How does an antibody grip a surface that is part grease, part charge and part bare backbone? That is the problem at this site on a DUF3467 domain-containing protein from Oceanisphaera psychrotolerans, where strands bearing methionines and leucines adjoin a short, charged loop.

Here is the target: MNEQQARPTTPKIKWNDDNMQSTYANVCNVMGTREEIMVLFGSNQSWQGNQEEVEVMLSQRILLTPYAAKRLQIMLDIGLKEYEKRFGEIKL

And here is our starting Fv: VH: QVQLKQSGPGLVQPSQSLSITCTVSGFSLTLYFVHWVRQSPGKGLEWLGLIDWLGRKYYSPAFISRLSISEDNSKSQVFFKMNSLQADDTAIYFCAREDTQLFINAMDYWGQGTSVTVSS VL: DIVMTQSQKFMSTTVGDRVSITCKASQNIGGALAWYQQKPGQSPKLLIYSASNRYTGVPDRFTGSGSGTDFTLTISNMQSEDLADYFCQQNYSSYNLTFGGGTKLEIK

Co-folded model of the target and the binder:
């Protein structure tokens, strides 16, 4: 009887990683227009270098819809708050 | 140093085509947009089109039937071609860079302009 | 097309004055507005992006304000080098930009 109650239908997520790539990044940048958000990822390789100019080696660019970018922001915020609760504040 | 340098003929006969090359330095065409804008006393500043950081092209609806924008990334060049010119196409034609970092979305560097006269 | 209107074609001013140049959009464009300065024989130069953000190297006396349909460029403590044409431009339509007709600042 109670199993007939309608529940909000949230599809289960199945993650398929057959073609997933991996890269390291310690620098990112954000660009965009009203229609698209672009995130650039790279690495800073000038750890001992000239302080007048820092070269970042860009490795990936990812174009997001504004909706996907907003969802990413929310998920990062949740994750980083839990990280800081457990390991202390990230000071930039 | 960021520069956009324009070349192309300044005098064009009616119904012929205009071609302008914008050669850029100090930045990558894969990280910035390049726009084409013209300026005339009667119509002011008019946006003509752009090529984006992926090489996709977008044209003003008013010019889409006779305008072509392309690029050669290996030479850091953007090409502008407009067909079927008439007297009211007499203007100064600019290429301009758009910076989209952190949603600046404004034309921060401009070419020197190409003065084009369409003779009657 | 989004029409950008600068109702003041000419404005007279003197050094030291505060000048306000207006721009009106034909629809709500949020903050998607830039201001440019252009001197005779030169290309436009970016002053303000996103309605209120000064571009790098732009003096503090330039202030952009407004949102939606009504925008203002204010020059406090007017300098002689600020005598120029000023244009607004919307990028709310990222692939169909439009400019205002311009406002020329002149000496009184």
């Amino acid at each position: 009887m109670n199993e007939q109650q309608a529940r909000p239908t949230t599809p289960k997520i199945k993650w398929n990683d057959d073609n997933m790539q991996s890269t390291y990044a310690n620098v990112c940048n954000v660009m965009g227009t009203r229609e698209e958000i672009m995130v650039l990822f790279g690495s800073n390789q000038s750890w001992q270098g000239n302080q007048e100019e820092v070269e970042v080696m860009l490795s990936q660019r990812i174009l997001l819809t504004p909706y996907a970018a907003k969802r990413l922001q929310i998920m990062l915020d949740i994750g980083l708050k839990e990280y800081e609760k457990r390991f202390g504040e990230i000071k930039l | 140093q960021v520069q956009l340098k324009q070349s192309g003929p300044g005098l064009v006969q009616p119904s012929q085509s205009l071609s302008i090359t914008c050669t850029v330095s100090g930045f990558s065409l894969t990280l910035y947009f390049v726009h084409w804008v013209r300026q005339s006393p009667g119509k002011g500043l008019e946006w003509l089109g752009l090529i984006d950081w992926l090489g996709r092209k977008y044209y003003s609806p008013a010019f889409i039937s006779r305008l072509s924008i392309s690029e050669d990334n290996s030479k850091s060049q953007v090409f502008f071609k407009m067909n079927s010119l008439q007297a009211d196409d007499t203007a100064i034609y600019f290429c301009a860079r758009e910076d989209t970092q952190l949603f600046i979305n404004a034309m921060d560097y401009w070419g020197q302009g190409t003065s084009v006269t369409v003779s009657s | 097309d989004i029409v950008m209107t600068q109702s003041q074609k000419f404005m007279s001013t003197t050094v030291g004055d505060r000048v306000s140049i207006t721009c009106k959009a034909s629809q709500n464009i949020g903050g998607a507005l830039a201001w440019y300065q252009q001197k005779p024989g030169q290309s436009p130069k970016l002053l303000i992006y996103s309605a209120s953000n000064r571009y790098t190297g732009v003096p503090d006396r330039f202030t952009g304000s407004g949102s939606g349909t009504d925008f203002t460029l204010t020059i406090s403590n007017m300098q002689s080098e600020d005598l120029a044409d000023y244009f607004c431009q919307q990028n709310y339509s990222s692939y169909n930009l439009t400019f205002g007709g311009g406002t020329k600042l002149e000496i009184k």

Structures and outcomes alike are computed, not measured: each effect reflects how a model rates a predicted interface. Binder residues carry HC or LC, for heavy or light chain, and unlabelled residues are the target's. Numbering runs sequentially along each chain. A script picks the swaps, and each mutant faces the best design so far, the baseline.

## Mutant 1

We begin with HC L31→V and HC F103→L. The original leucine touches L40 and L58, while the phenylalanine covers V30 through T33, plus I37. Checked in silico, this looks like a downgrade. HC V31 shifts to M31, and HC L103 finds no steady partner, so the smaller side chains may lack reach.

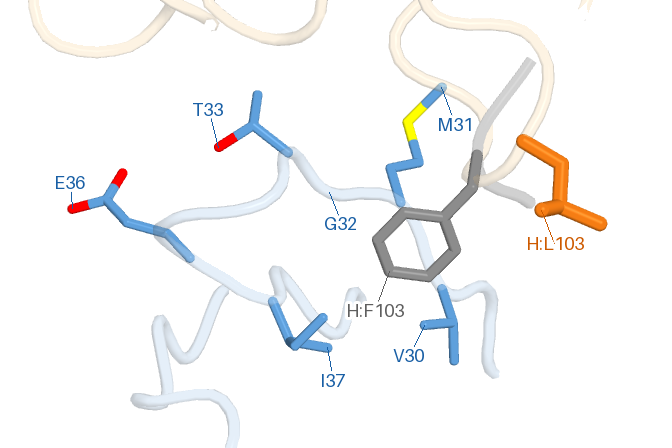
HC F103→L, with the old side chain gray, the new one orange, and target V30 through T33, E36 and I37 blue. Only one of the repeated predictions is pictured each time, with dashes for its possible hydrogen bonds; the discussion ignores those that don't recur across predictions.

## Mutant 2

Next come HC R56→Q and LC S94→P. The arginine forms a salt bridge with E36; the serine touches T33 and hydrogen-bonds to E35. Incorporating both swaps is predicted to reduce affinity. No reliable pose emerges, but glutamine lacks the charge and proline the hydroxyl, which could leave both glutamates poorly partnered.

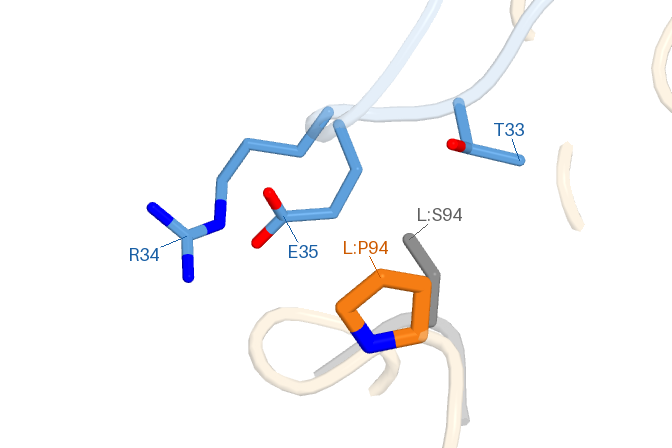
LC S94→P beside target T33, R34 and E35.

## Mutant 3

HC F33→T replaces a ring resting on target T33, and HC R56→D replaces the partner of E36. Versus the baseline, this mutant is modelled to bind far worse. Its placement is uncertain, though repulsion between aspartate and E36 is a plausible contributor.

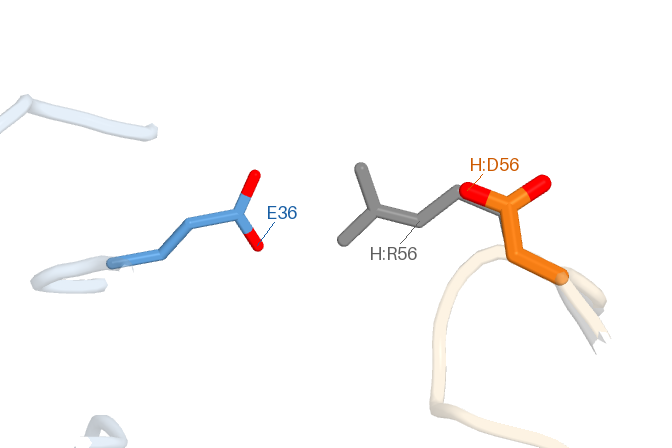
HC R56→D with target E36.

## Mutant 4

Now take LC Y92→R and LC S94→D. The tyrosine lies against R34 and shares a backbone hydrogen bond with it, while the serine bonds to E35. The prediction is that this mutant may well bind less avidly. LC R92 sits near positive R34, and LC D94 only grazes negative E35, suggesting mismatched charges at both spots.

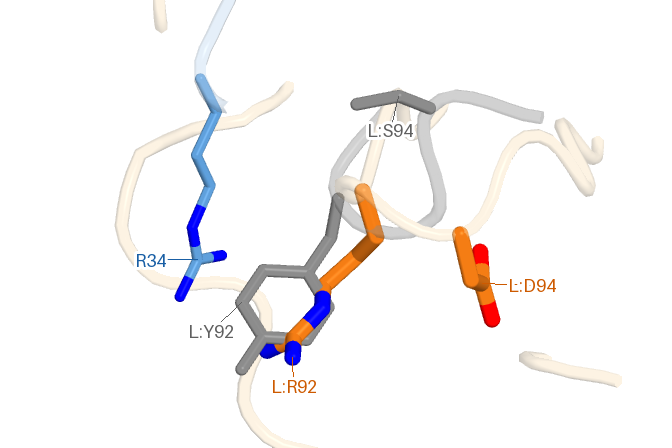
LC S94→D and LC Y92→R with target R34, the old binder overlaid on the new pose.

## Mutant 5

HC L31→I alters the contact with L40 and L58, and LC Y92→M the one with R34. This variant is expected to lose a great deal of affinity. The model settles on no trustworthy arrangement, so contacts cannot tell us why.

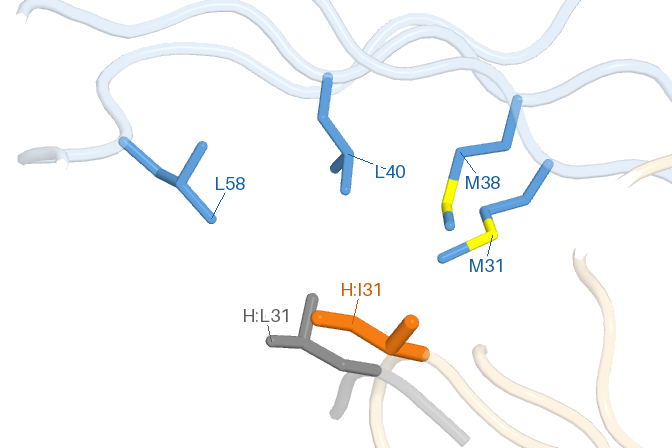
HC L31→I among target M31, M38, L40 and L58.

## Mutant 6

Consider HC E98→G and LC S94→T. The glutamate has no steady target contact; the serine meets T33 and E35. The computed summary is an improvement, and both swaps enter the baseline.

LC T94 keeps the serine's contacts, and HC G98 makes no lasting ones. HC N105 loses its hydrogen bond to the G32 backbone. None of this explains the gain. Perhaps threonine's methyl steadies its loop, or shedding an acid suits a site containing E35 and E36.

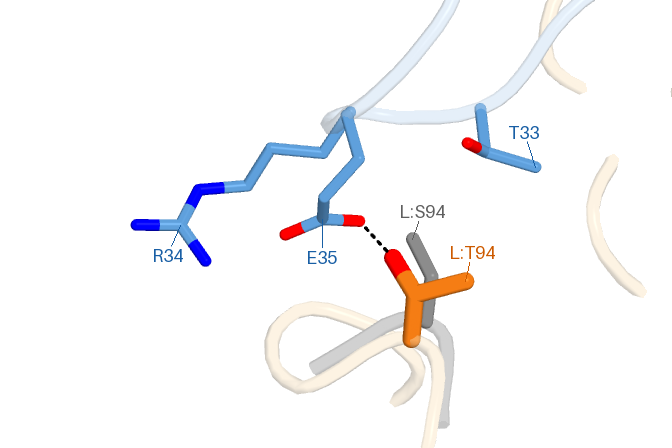
LC S94→T next to target T33, R34 and E35.

## Mutant 7

On that baseline we try HC R56→Q and HC N105→R. The old arginine pairs with E36, and the asparagine now leans on T33. Incorporating these is predicted to cut affinity sharply. There is no dependable pose to inspect, but an arginine added here apparently cannot stand in for the salt bridge.

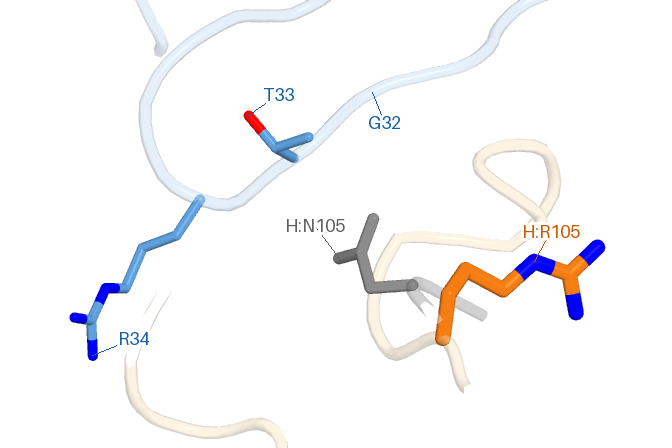
HC N105→R near target G32, T33 and R34.

## Mutant 8

Here we have HC T100→S and LC Y95→N. The threonine touches G32 and bonds to it backbone to backbone; the tyrosine rests on E35. Against the baseline, modelled binding is worse. HC S100 still touches G32 but lacks that bond, and LC N95 lets go of E35. Either loss could matter, even though HC N105 regains its bond to G32.

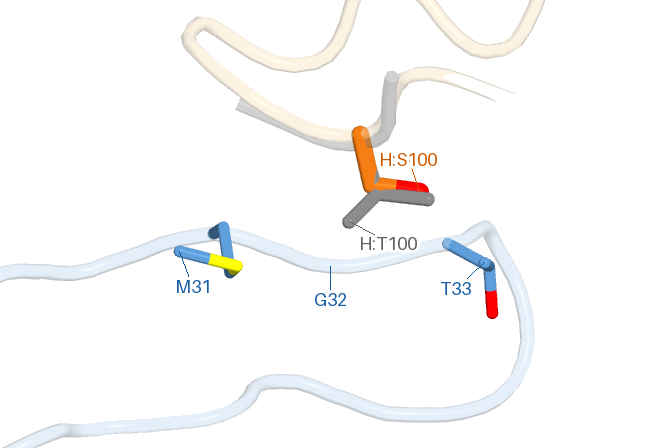
HC T100→S alongside target M31, G32 and T33.

## Mutant 9

HC T100→E revisits that partner of G32, while HC F103→Y adds a hydroxyl to the ring over G32, T33 and I37. With these, the model suggests, the antibody may well bind far less avidly. HC E100 keeps the backbone bond and touches T33; HC Y103 meets M31 and G32 but leaves I37. Burying new polar groups against this strand may be costly.

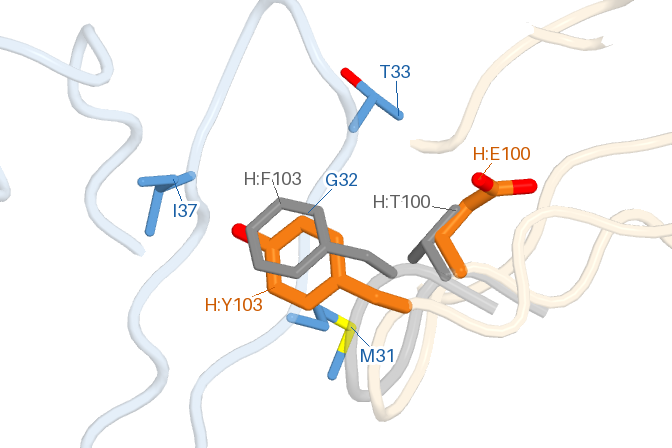
HC F103→Y and HC T100→E with target M31, G32, T33 and I37.

## Mutant 10

This time HC F103→Y comes with LC Y92→L, changing the rings that contact I37 and R34, respectively. The variant is expected to lose affinity. HC Y103 touches G32 and T33 but again misses I37, hinting that the hydroxyl fits poorly. LC L92 stays against R34 without the backbone bond, so either swap could be responsible.

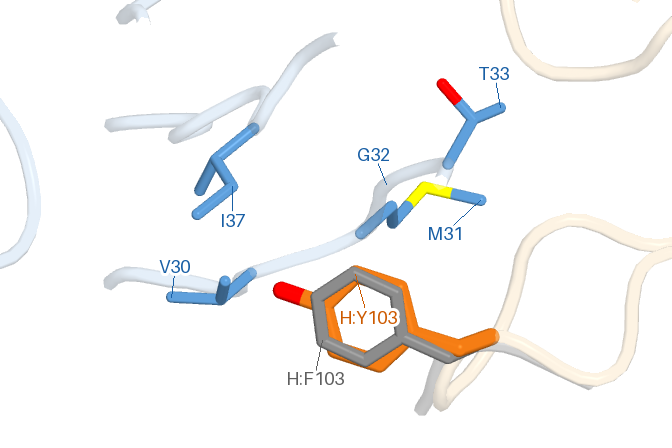
HC F103→Y with target V30 through T33 and I37.

## Mutant 11

Now for HC T30→W and HC R56→Y. The threonine has a backbone hydrogen bond with R61, and the arginine pairs with E36. The predicted summary is a large setback. The pose is unresolved, as with every earlier replacement of HC R56. That points toward the salt bridge, although a second swap always clouds the comparison.

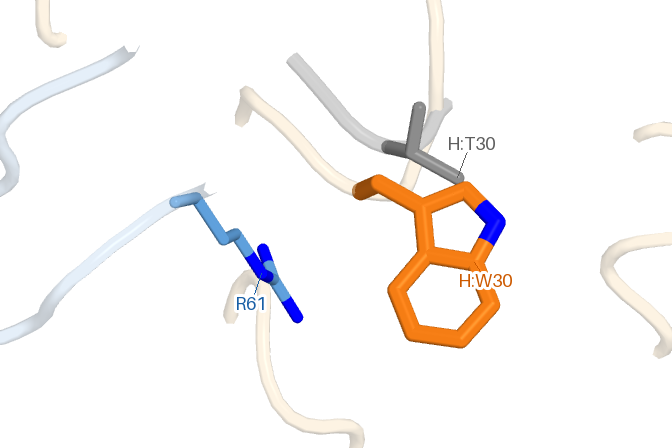
HC T30→W beside target R61.

## Mutant 12

HC L54→G changes a side chain lying on R61 and L63, and LC Y92→W enlarges the ring at R34. Checked computationally, the pair looks like a downgrade. LC W92 preserves the tyrosine's interactions, whereas HC G54 merely brushes R61, making the lost leucine packing the likelier cause.

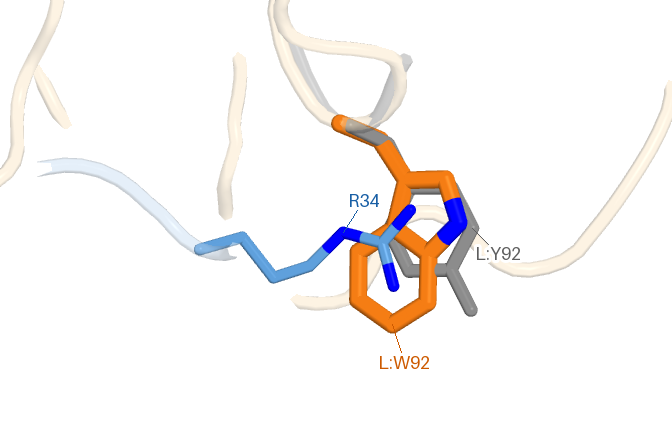
LC Y92→W with target R34.

## Mutant 13

Next are HC T30→Y, at the backbone bond with R61, and HC F103→N, at the ring covering G32, T33 and I37. Incorporating them is predicted to lower affinity. HC Y30 retains its bond, but HC N103 holds no stable contact. A small amide is probably a poor substitute for a broad, nonpolar face.

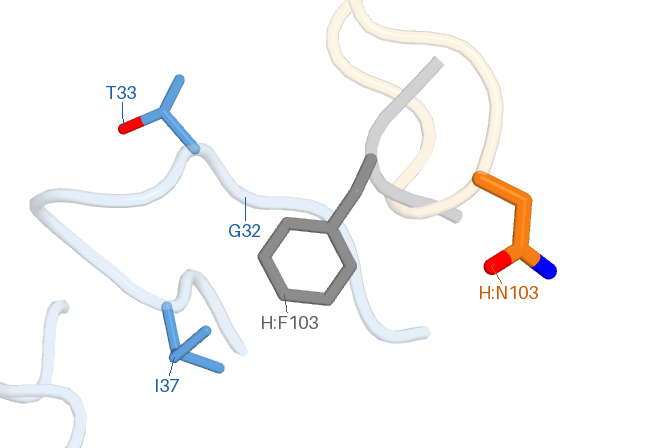
HC F103→N near target G32, T33 and I37.

## Mutant 14

Take HC L54→I and HC L102→G. The first leucine sits on R61 and L63; the second, originally backbone-bonded to V30, only skims it in this baseline. Versus the baseline, the mutant is modelled to bind better, and we carry both swaps forward.

HC I54 keeps both partners, and HC G102 has no steady contact. HC N105 recovers its bond to G32 and LC T94 settles against E35, while HC Q101 leaves M31. Glycine may let CDR-H3 relax, or isoleucine may fit more snugly; we cannot separate the two.

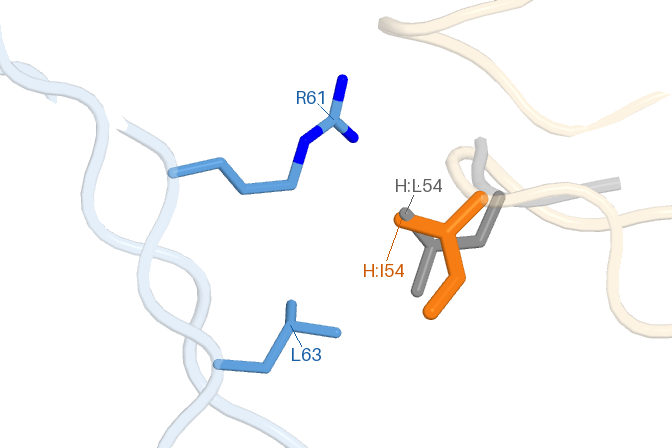
HC L54→I beside target R61 and L63.

## Mutant 15

HC F33→L changes the ring on target T33, and HC W53→F the one spanning G32, M38 and L63. By prediction, this mutant may well bind much less avidly. HC L33 scarcely reaches T33. HC F53 keeps M38 and L63 and adds a backbone bond with R61, but loses G32. Hydrogen bonds from HC Q101 to N29 and HC N105 to G32 also vanish, so the larger rings may help seat the neighboring loop.

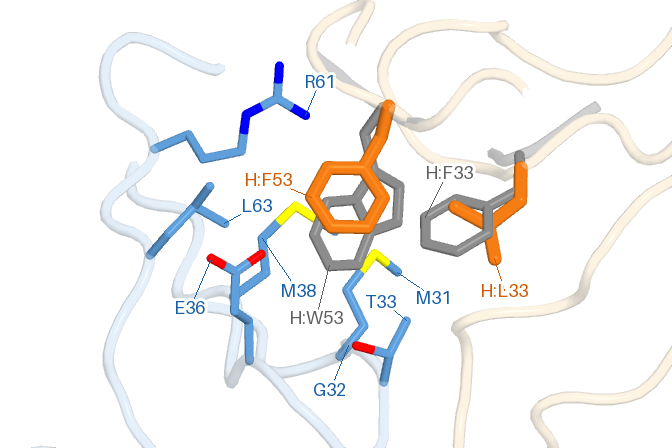
HC W53→F and HC F33→L amid target residues including G32, T33, M38, R61 and L63.

## What this target wants

The best design is mutant 14, carrying HC L54→I, HC E98→G, HC L102→G and LC S94→T. It is predicted to bind far better than the start, with moderate confidence in the modelled interface.

Its sequence is: VH: QVQLKQSGPGLVQPSQSLSITCTVSGFSLTLYFVHWVRQSPGKGLEWLGLIDWIGRKYYSPAFISRLSISEDNSKSQVFFKMNSLQADDTAIYFCARGDTQGFINAMDYWGQGTSVTVSS VL: DIVMTQSQKFMSTTVGDRVSITCKASQNIGGALAWYQQKPGQSPKLLIYSASNRYTGVPDRFTGSGSGTDFTLTISNMQSEDLADYFCQQNYSTYNLTFGGGTKLEIK

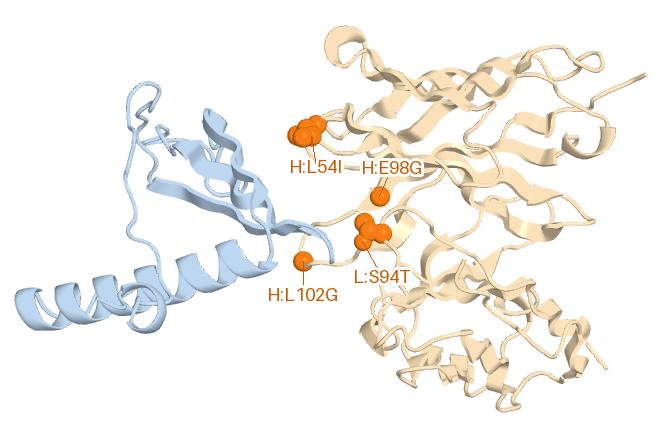
The whole final complex, with the target pale blue, the binder pale orange, and side chains that differ from the start as orange spheres.

Because swaps always come in pairs, our lessons about single positions are inferences. Over the strands, the predictions favor aromatic faces: HC F33 on T33, HC W53 across G32, M38 and L63, and HC F103 reaching I37. Beside them they favor aliphatic bulk, with HC L31 on L40 and L58, and isoleucine or leucine at HC 54. HC T100 and HC N105 supply hydrogen bonds to the G32 backbone.

Around the charged loop, they favor HC R56 opposite E36, tyrosines at LC 92 and LC 95 against R34 and E35, and a small hydroxyl side chain at LC 94. Glycine appears welcome at HC 98 and HC 102, where the replaced side chains have little contact with the target.

The predictions disfavor giving up the salt bridge, adding like charges beside R34 or E35, and making the central rings smaller or more polar.